Mutations in a minibinder against a Cicadomorpha FERM domain-containing protein

The target was a FERM domain-containing protein from Cicadomorpha, possibly a single domain of it.

Target sequence: MRKVWMTMVPGRDRQADTICHYPQELPKYMLGYQKCSKSDAILLAALIYRATFGDSLLELQNNSKKVIANLVPPFLLKLQSIKEWKKVIIEAYNNNSALSSEDAKIEFLKFVFPWSTFGSAFFDVKQMTDQQRFPEDITLAINKNGVFILDSQTREPLTLYPYTELTNWSSGRSTFTLNIGSVKLLCYTKLGYKMDDLITSYTALISPPNNGL

Starting minibinder: SEEEIERIKEEIKEALERVKKASSKEEAEAAFKEAMEKFEYLREKYGNSSSSPFLYPFFSVVRNSKLVLRLIAENSPSKRKLANSIIQKLLDLL

The predicted pose of the binder on its target:
């Protein structure tokens, strides 16, 4: 019996990458849940532009502000003028001229794939239970590896709890509770039911299926 | 050169495999730091030229280094498994 623990690896299924994975991950990047450098953002903006517009700089030249707003996450746009963003994005775009639009989508995925929060669902919450351990404003990033705790202001990963370390979890209308051994997080959120469902689903995937034996 | 890039990629793969096989956190930390130094060398030498886009994943690797080192230092079985999962992502791209 083959038990497949295969993670998605960018480049191994080009059709899944371009149709499914790129459209799923691009919005998460654009929302700014994953911290990256300005130099990373320049390279990624050039890939996003080629993925969208192919071999033509016409759209960037004719509509710079609008186009760049769809290439660079809002929190990074403030680091320099639109004129400077245009200059550096064009330079990076010219350096990837060998890439097709499909290749650019795959290279975007390859760039972000090693990020520890790749493939996560992200939830901004307030926690009040353990302020010595965590700030009040945190982001839970839930993926196949576990539950990441991120600082909501800096996006720095504070810790990761693998699913095997979770004792239990529960959700209410305005709450989500997570217990990890002696650690308890009470989070205020209306999305607790989504986090509950995700954690339950991921936990079921990694648990040995020994019901009744 | 392309020959140098391929040689260093193999050295990085070998160092990352040693992290996974390490029996102590000190061995794991040293092997991981070796791999990161070699990634940084490639980034510094080849990252600003007309280098192929295949170098883009190397530019993002430094982002994971603090987390991986923290997981190695904690050295619980579950944290080492997670560190090794992140390392396997890097191996899968190389």
């Amino acid at each position: 019996m083959r038990k497949v623990w295969m993670t998605m690896v960018p480049g191994r299924d080009r059709q899944a990458d371009t149709i499914c994975h790129y459209p799923q991950e691009l919005p998460k990047y654009m929302l700014g849940y994953q911290k990256c450098s300005k130099s990373d953002a320049i390279l990624l903006a050039a890939l996003i532009y080629r993925a969208t517009f192919g071999d033509s700089l016409l759209e960037l030249q004719n509509n710079s502000k609008k186009v760049i707003a769809n290439l660079v996450p809002p929190f990074l746009l403030k680091l320099q003028s639109i004129k400077e963003w245009k200059k550096v994005i064009i330079e990076a775009y010219n350096n990837n001229s060998a890439l097709s639009s499909e290749d650019a989508k795959i290279e975007f995925l390859k760039f972000v794939f090693p990020w520890s929060t790749f493939g996560s669902a992200f939830f901004d919450v307030k926690q009040m239970t353990d302020q010595q351990r965590f700030p009040e404003d945190i982001t839970l990033a839930i993926n196949k590896n576990g539950v990441f705790i991120l600082d909501s202001q800096t996006r720095e990963p504070l810790t990761l709890y693998p699913y095997t370390e979770l004792t239990n979890w529960s959700s209410g209308r305005s709450t989500f509770t997570l217990n990890i051994g002696s650690v308890k997080l009470l989070c205020y959120t209306k999305l607790g039911y989504k986090m509950d469902d995700l954690i339950t689903s991921y936990t079921a995937l990694i648990s040995p299926p020994n019901n009744g034996l | 050169s392309e020959e140098e890039i391929e040689r260093i990629k193999e050295e990085i793969k070998e160092a990352l495999e040693r992290v996974k096989k390490a029996s102590s956190k000190e061995e794991a930390e040293a092997a991981f730091k070796e791999a990161m130094e070699k990634f940084e060398y490639l980034r510094e030498k080849y990252g600003n030229s007309s280098s192929s886009p295949f170098l883009y994943p190397f530019f993002s690797v430094v982002r994971n280094s603090k987390l991986v080192l923290r997981l190695i230092a904690e050295n619980s079985p579950s944290k080492r498994k997670l560190a090794n999962s992140i390392i396997q992502k890097l191996l899968d791209l190389l």

Every structure and outcome here was computed, and none was measured.

The first design changed the binder's Ser60 to Ala. The serine hydrogen-bonded to the backbone of the target's Phe111 and packed against its Trp115. Predicted affinity sank below that of the starting design, which remained the running best. The variant had no reliable pose; losing the hydroxyl may have loosened this particular interface.

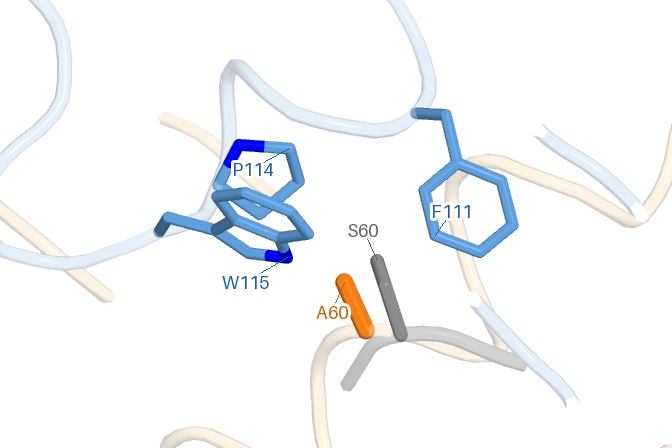
Ser60 to Ala near the target's Phe111 and Trp115, with the old side chain gray, the new one orange and target residues blue. These views use one predicted model apiece and draw its polar contacts as dashes; the discussion ignores those that don't recur across predictions.

Phe59 to Ile came next, with Arg63 to Trp. Phe59 lay against the target's Leu43 and Phe111, while Arg63 bonded to its Lys35 backbone and touched Cys36 and Trp115. Relative to the running best, the pair weakened the predicted association. The complex could not be modelled with confidence, and the two effects could not be separated.

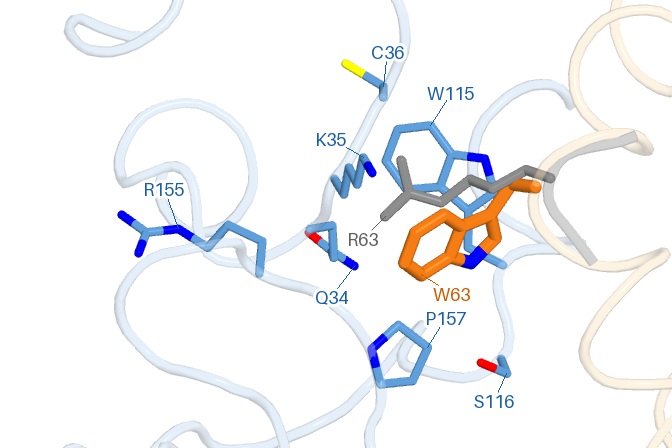
Arg63 to Trp beside the target's Lys35, Cys36 and Trp115.

Ser60 to Leu was combined with Leu90 to Arg, replacing the serine at the target's Phe111 and a leucine resting on its Pro114. This was likely a large setback. No dependable pose emerged. Crowding at position 60 or a charge against the proline ring could each have been responsible.

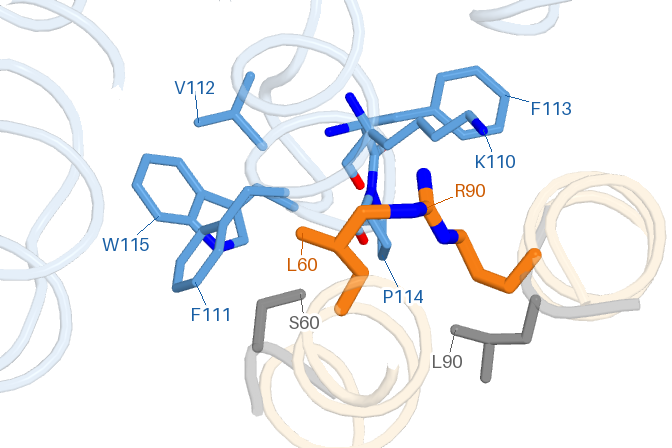
Ser60 to Leu and Leu90 to Arg, overlaid on the earlier pose near the target's Phe111 and Pro114.

Lys89 to Ile altered a side chain that lay along the target's Phe113. The model suggested that this left affinity far lower than before. The binder's placement became uncertain, but a short, branched hydrocarbon may have been a poor substitute for lysine's long reach and charged tip.

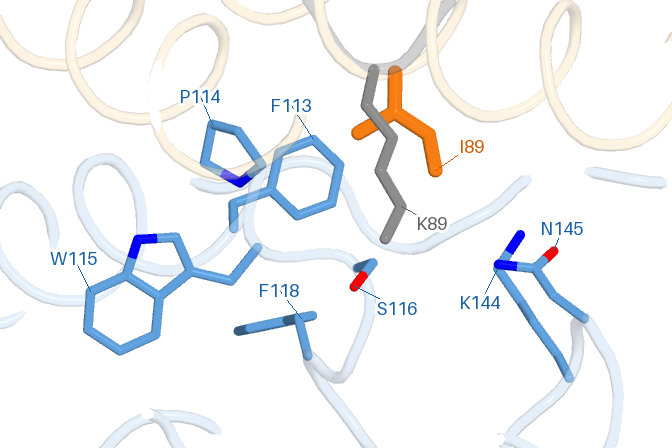
Lys89 to Ile, overlaid on the earlier pose near the target's Phe113 and Trp115.

Asn64 to Asp changed a residue that hydrogen-bonded to the backbone of the target's Pro114 and Ser116. It was predicted to be highly beneficial, and this design became the running best. Asp64 engaged both the backbone and the side chain of Ser116, probably because a carboxylate accepts hydrogen bonds well from an amide NH and a hydroxyl. The binder's Arg43 also picked up the target's Ser39 and Asp40, and Arg63 reached the target's Gln34.

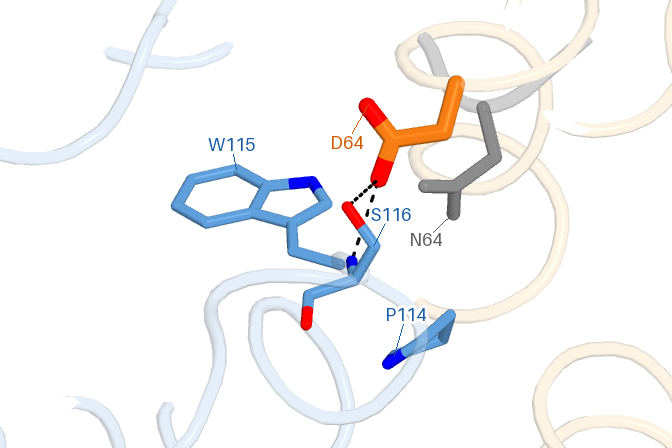
Asn64 to Asp at the target's Pro114, Trp115 and Ser116.

With Asp64 in place, Lys79 to Leu was paired with Leu82 to Ile. Lys79 touched the target's Pro162 and formed a salt bridge with its Glu165; Leu82 sat on the target's Asn145, Leu160 and Pro162. The modelled binder then held on more loosely than the running best. Ile82 kept the same partners, whereas Leu79 retained only Pro162. The missing salt bridge was a possible cause, though neither mutation was tested alone.

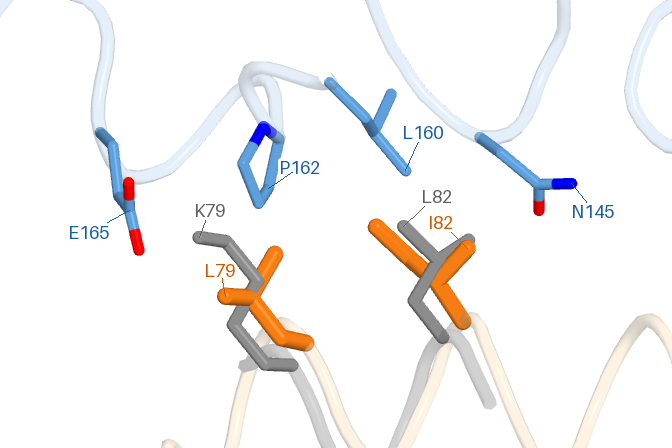
Lys79 to Leu and Leu82 to Ile near the target's Leu160, Pro162 and Glu165.

Phe59 to Leu replaced a ring that by now only grazed the target's Leu43. The variant's predicted affinity fell below the running best. Leu59 packed on the target's Phe111, but the binder's Arg43 lost its salt bridge to the target's Asp40. The smaller side chain may have shifted how this edge of the binder sat.

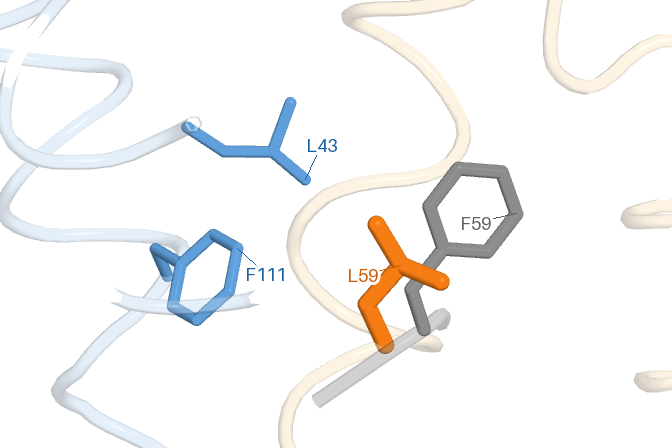
Phe59 to Leu beside the target's Leu43 and Phe111.

Ser60 to Ala returned, alongside Leu82 to Ile. Ser60 contacted the target's Phe111 and Trp115, and Leu82 its Asn145, Leu160 and Pro162. Together they left the predicted association about unchanged, and neither was kept. Ala60 rested on the target's Pro114, and Ile82 preserved leucine's contacts. The hydroxyl seemed less necessary here than at the start, perhaps because Asp64 steadied the helix or Ile82 compensated.

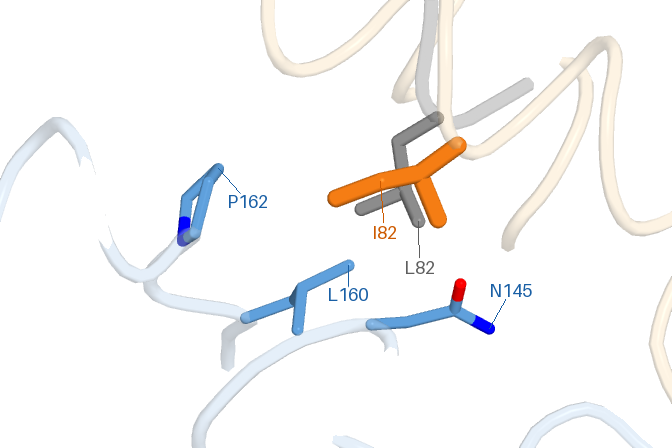
Leu82 to Ile against the target's Asn145, Leu160 and Pro162.

The next design made Pro53 to Leu and Lys89 to His. Pro53 brushed the target's Asn95, Leu99 and Glu107; Lys89 now bonded to the backbone of its Phe113 and Trp115 and packed on Phe113 and Pro114. The pair was likely a major step back. Leu53 met the target's Asn96 and Leu99. His89 stayed on Phe113 and bonded to the target's Lys144, but gave up the backbone bonds. That loss fitted the earlier Ile89 result, although Leu53 could have contributed.

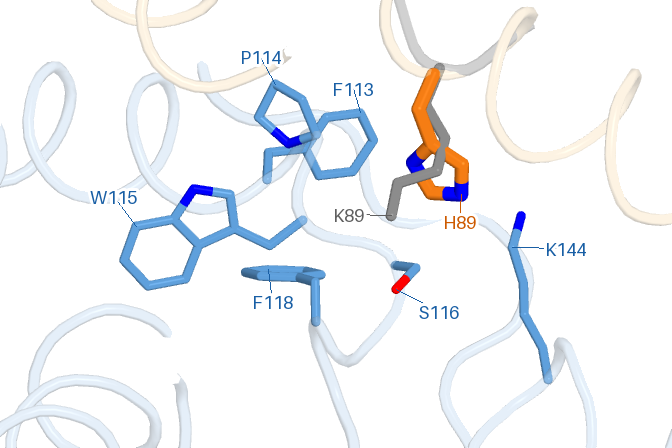
Lys89 to His near the target's Phe113, Trp115 and Lys144.

Ile86 to Arg changed a side chain packed against the target's Ser116. In the model, affinity ended up much lower than before. Arg86 still touched Ser116 without gaining a polar bond, while the binder's Lys79 and Leu82 slipped off the target's Pro162 and Asn145, respectively. A long, charged residue probably fitted poorly here and displaced its helix.

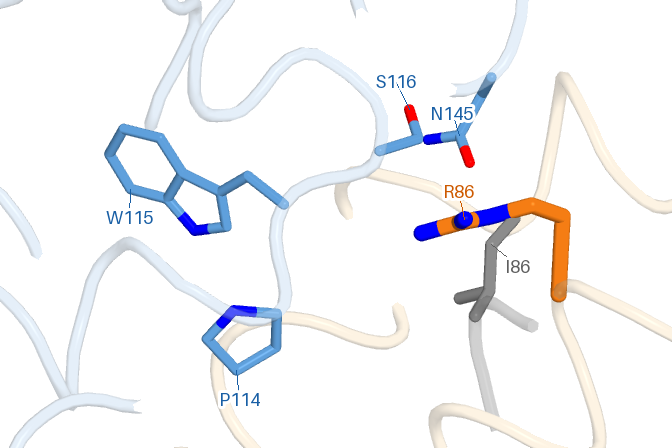
Ile86 to Arg beside the target's Ser116 and Asn145.

Asn48 to Gln was tried with Arg70 to Val. Asn48, in a loop, had no lasting target contact, while Arg70 hydrogen-bonded to the backbone of the target's Pro157. The combination was predicted to be very detrimental, and its pose was unresolved. Valine's inability to make that bond was the likelier explanation, but an effect from the loop could not be excluded.

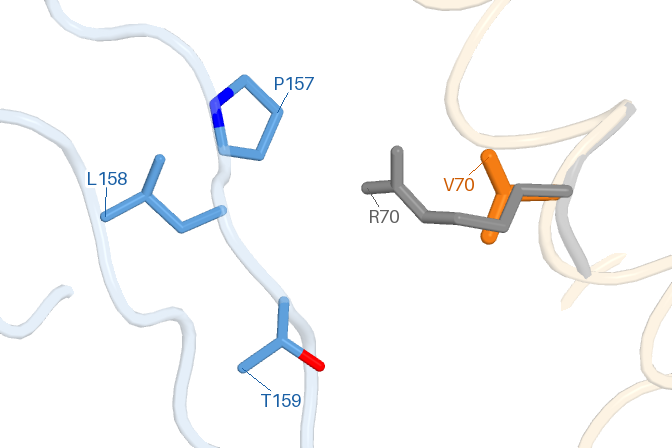
Arg70 to Val, overlaid on the earlier pose near the target's Pro157, Leu158 and Thr159.

Lys81 to Ala was then paired with Leu82 to Ile. Lys81 made no consistent contact, and Leu82 occupied the target's Asn145, Leu160 and Pro162 patch. This binder was expected to hold on more tightly than the running best, and took its place. Ala81 stayed clear of the target and Ile82 kept the same partners, but the binder's Leu67, Leu71 and Lys79 all gained contact with Leu160. That broader packing may have outweighed the loss of Lys79's salt bridge to the target's Glu165. Neither mutation could be credited alone.

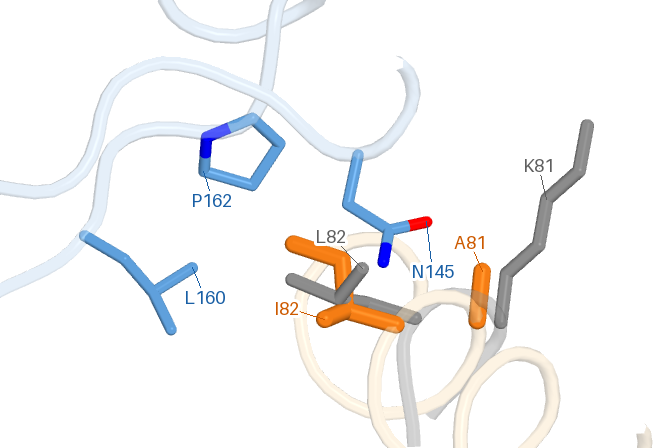
Lys81 to Ala and Leu82 to Ile near the target's Asn145, Leu160 and Pro162.

On this new background, Phe54 to Leu replaced a ring touching the target's Leu99. Affinity probably stayed level with the running best, which was retained. Leu54 had no persistent contact with the target, suggesting that this peripheral packing mattered little or was offset by the binder's Phe59 settling onto the target's Leu43 and Phe111.

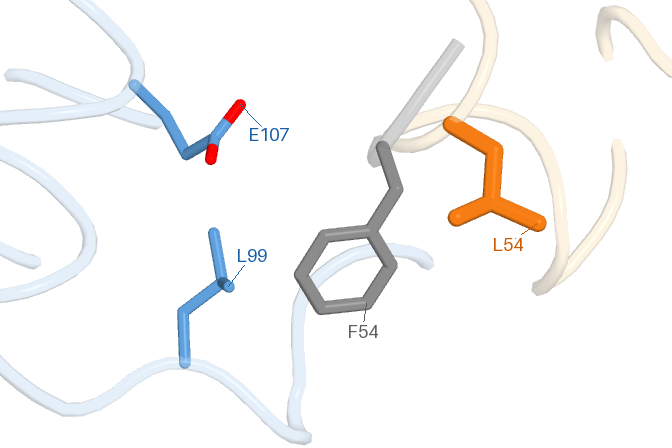
Phe54 to Leu near the target's Leu99 and Glu107.

Leu67 to Gln altered a residue packed on the target's Pro157 and Leu160. It greatly weakened the computed association. Gln67 bonded to the target's Ser116 and touched its Phe148 and Pro157, but left Leu160, as did the binder's Lys79. The new hydrogen bond apparently could not pay for putting an amide on a nonpolar surface.

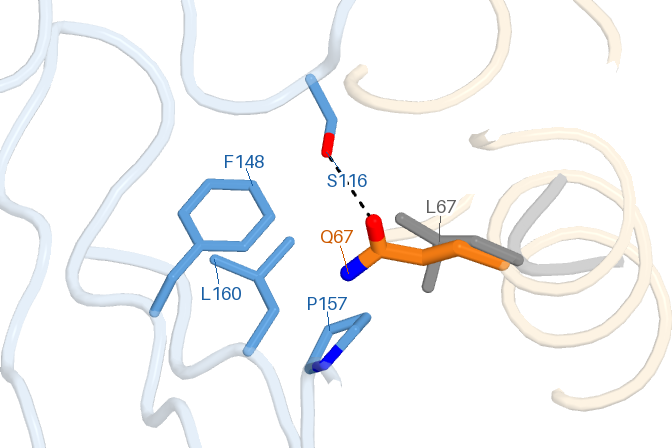
Leu67 to Gln among the target's Ser116, Phe148, Pro157 and Leu160.

Leu93 to Gln changed a side chain nestled against the target's Lys110, Phe113 and Pro114. It was likely a severe setback. Gln93 bonded to the Lys110 backbone and stayed on Pro114 but lost Phe113. Here too, hydrophobic packing seemed worth more than an added polar contact.

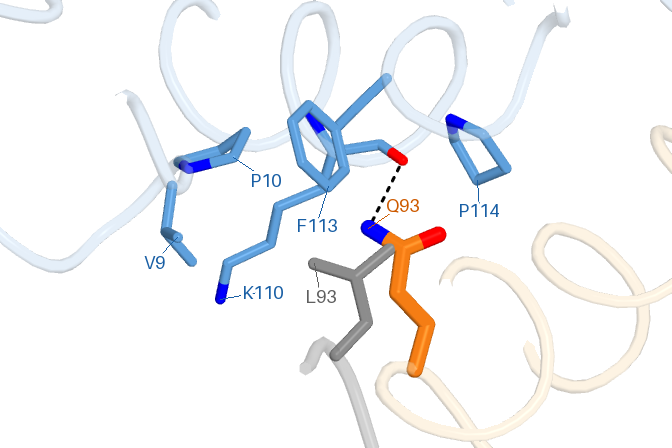
Leu93 to Gln at the target's Lys110, Phe113 and Pro114.

Tyr56 to Arg was made together with Asp64 to Asn. Tyr56 covered the target's Leu43, Leu47 and Phe111, and Asp64 held its Ser116. The model put affinity far below the running best and found no convincing pose. Reversing the earlier gain at position 64 probably hurt, and arginine on a hydrophobic patch may have added to the damage.

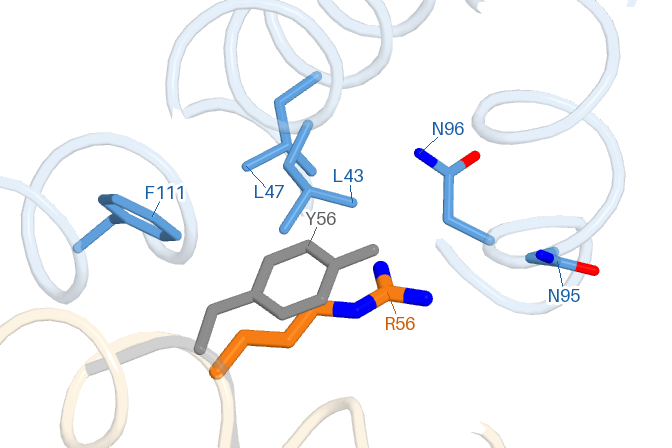
Tyr56 to Arg near the target's Leu43, Leu47 and Phe111.

Asp92 to Glu lengthened a residue that touched the target's Val9 and hydrogen-bonded through its own backbone to the target's Arg12. It was predicted to harm binding greatly. Glu92 kept only Val9, and the binder's Leu67 and Lys79 came away from the target's Leu160. The contacts did not fully explain so large an effect from one methylene.

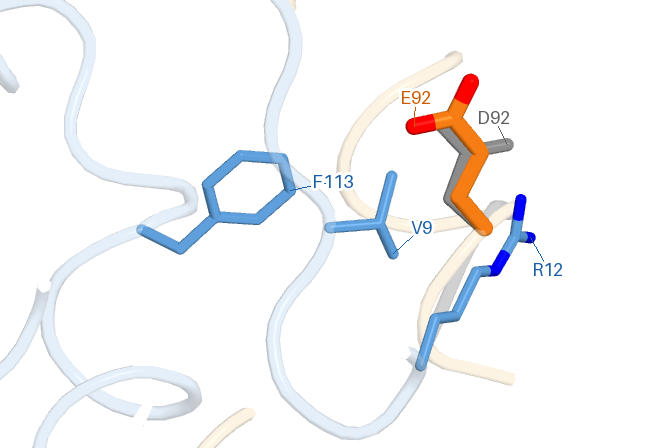
Asp92 to Glu near the target's Val9, Arg12 and Phe113.

The best design overall carried Asn64 to Asp, Lys81 to Ala and Leu82 to Ile. It had a confidently modelled interface and was predicted to bind far better than the start.

Final sequence: SEEEIERIKEEIKEALERVKKASSKEEAEAAFKEAMEKFEYLREKYGNSSSSPFLYPFFSVVRDSKLVLRLIAENSPSKRAIANSIIQKLLDLL

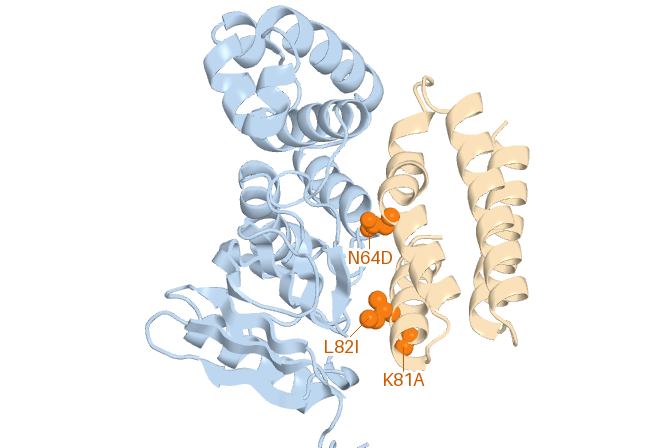
The final complex, with the target pale blue, the binder pale orange and side chains that differ from the start as orange spheres.

The predictions favored a binder that gripped the target's loop from Phe113 to Ser116 with both polar and nonpolar groups. On the binder, that meant aspartate at 64 for the target's Ser116, lysine at 89 reaching the loop's backbone, and hydrophobic residues at 86 and 93. Around the target's Leu160, they favored leucine at binder position 67, with Ala81 and Ile82 as a pair. Phe59 and Asp92 fared better than their replacements. Tyr56, Arg63, Arg70, Lys79 and Leu90 also looked worth keeping, although each was changed only alongside another residue. Position 54 tolerated leucine, and position 60 seemed best kept small. The clearest things to avoid were polar or charged side chains at 67, 86 and 93, even where they offered a new hydrogen bond, and shorter substitutes for Lys89.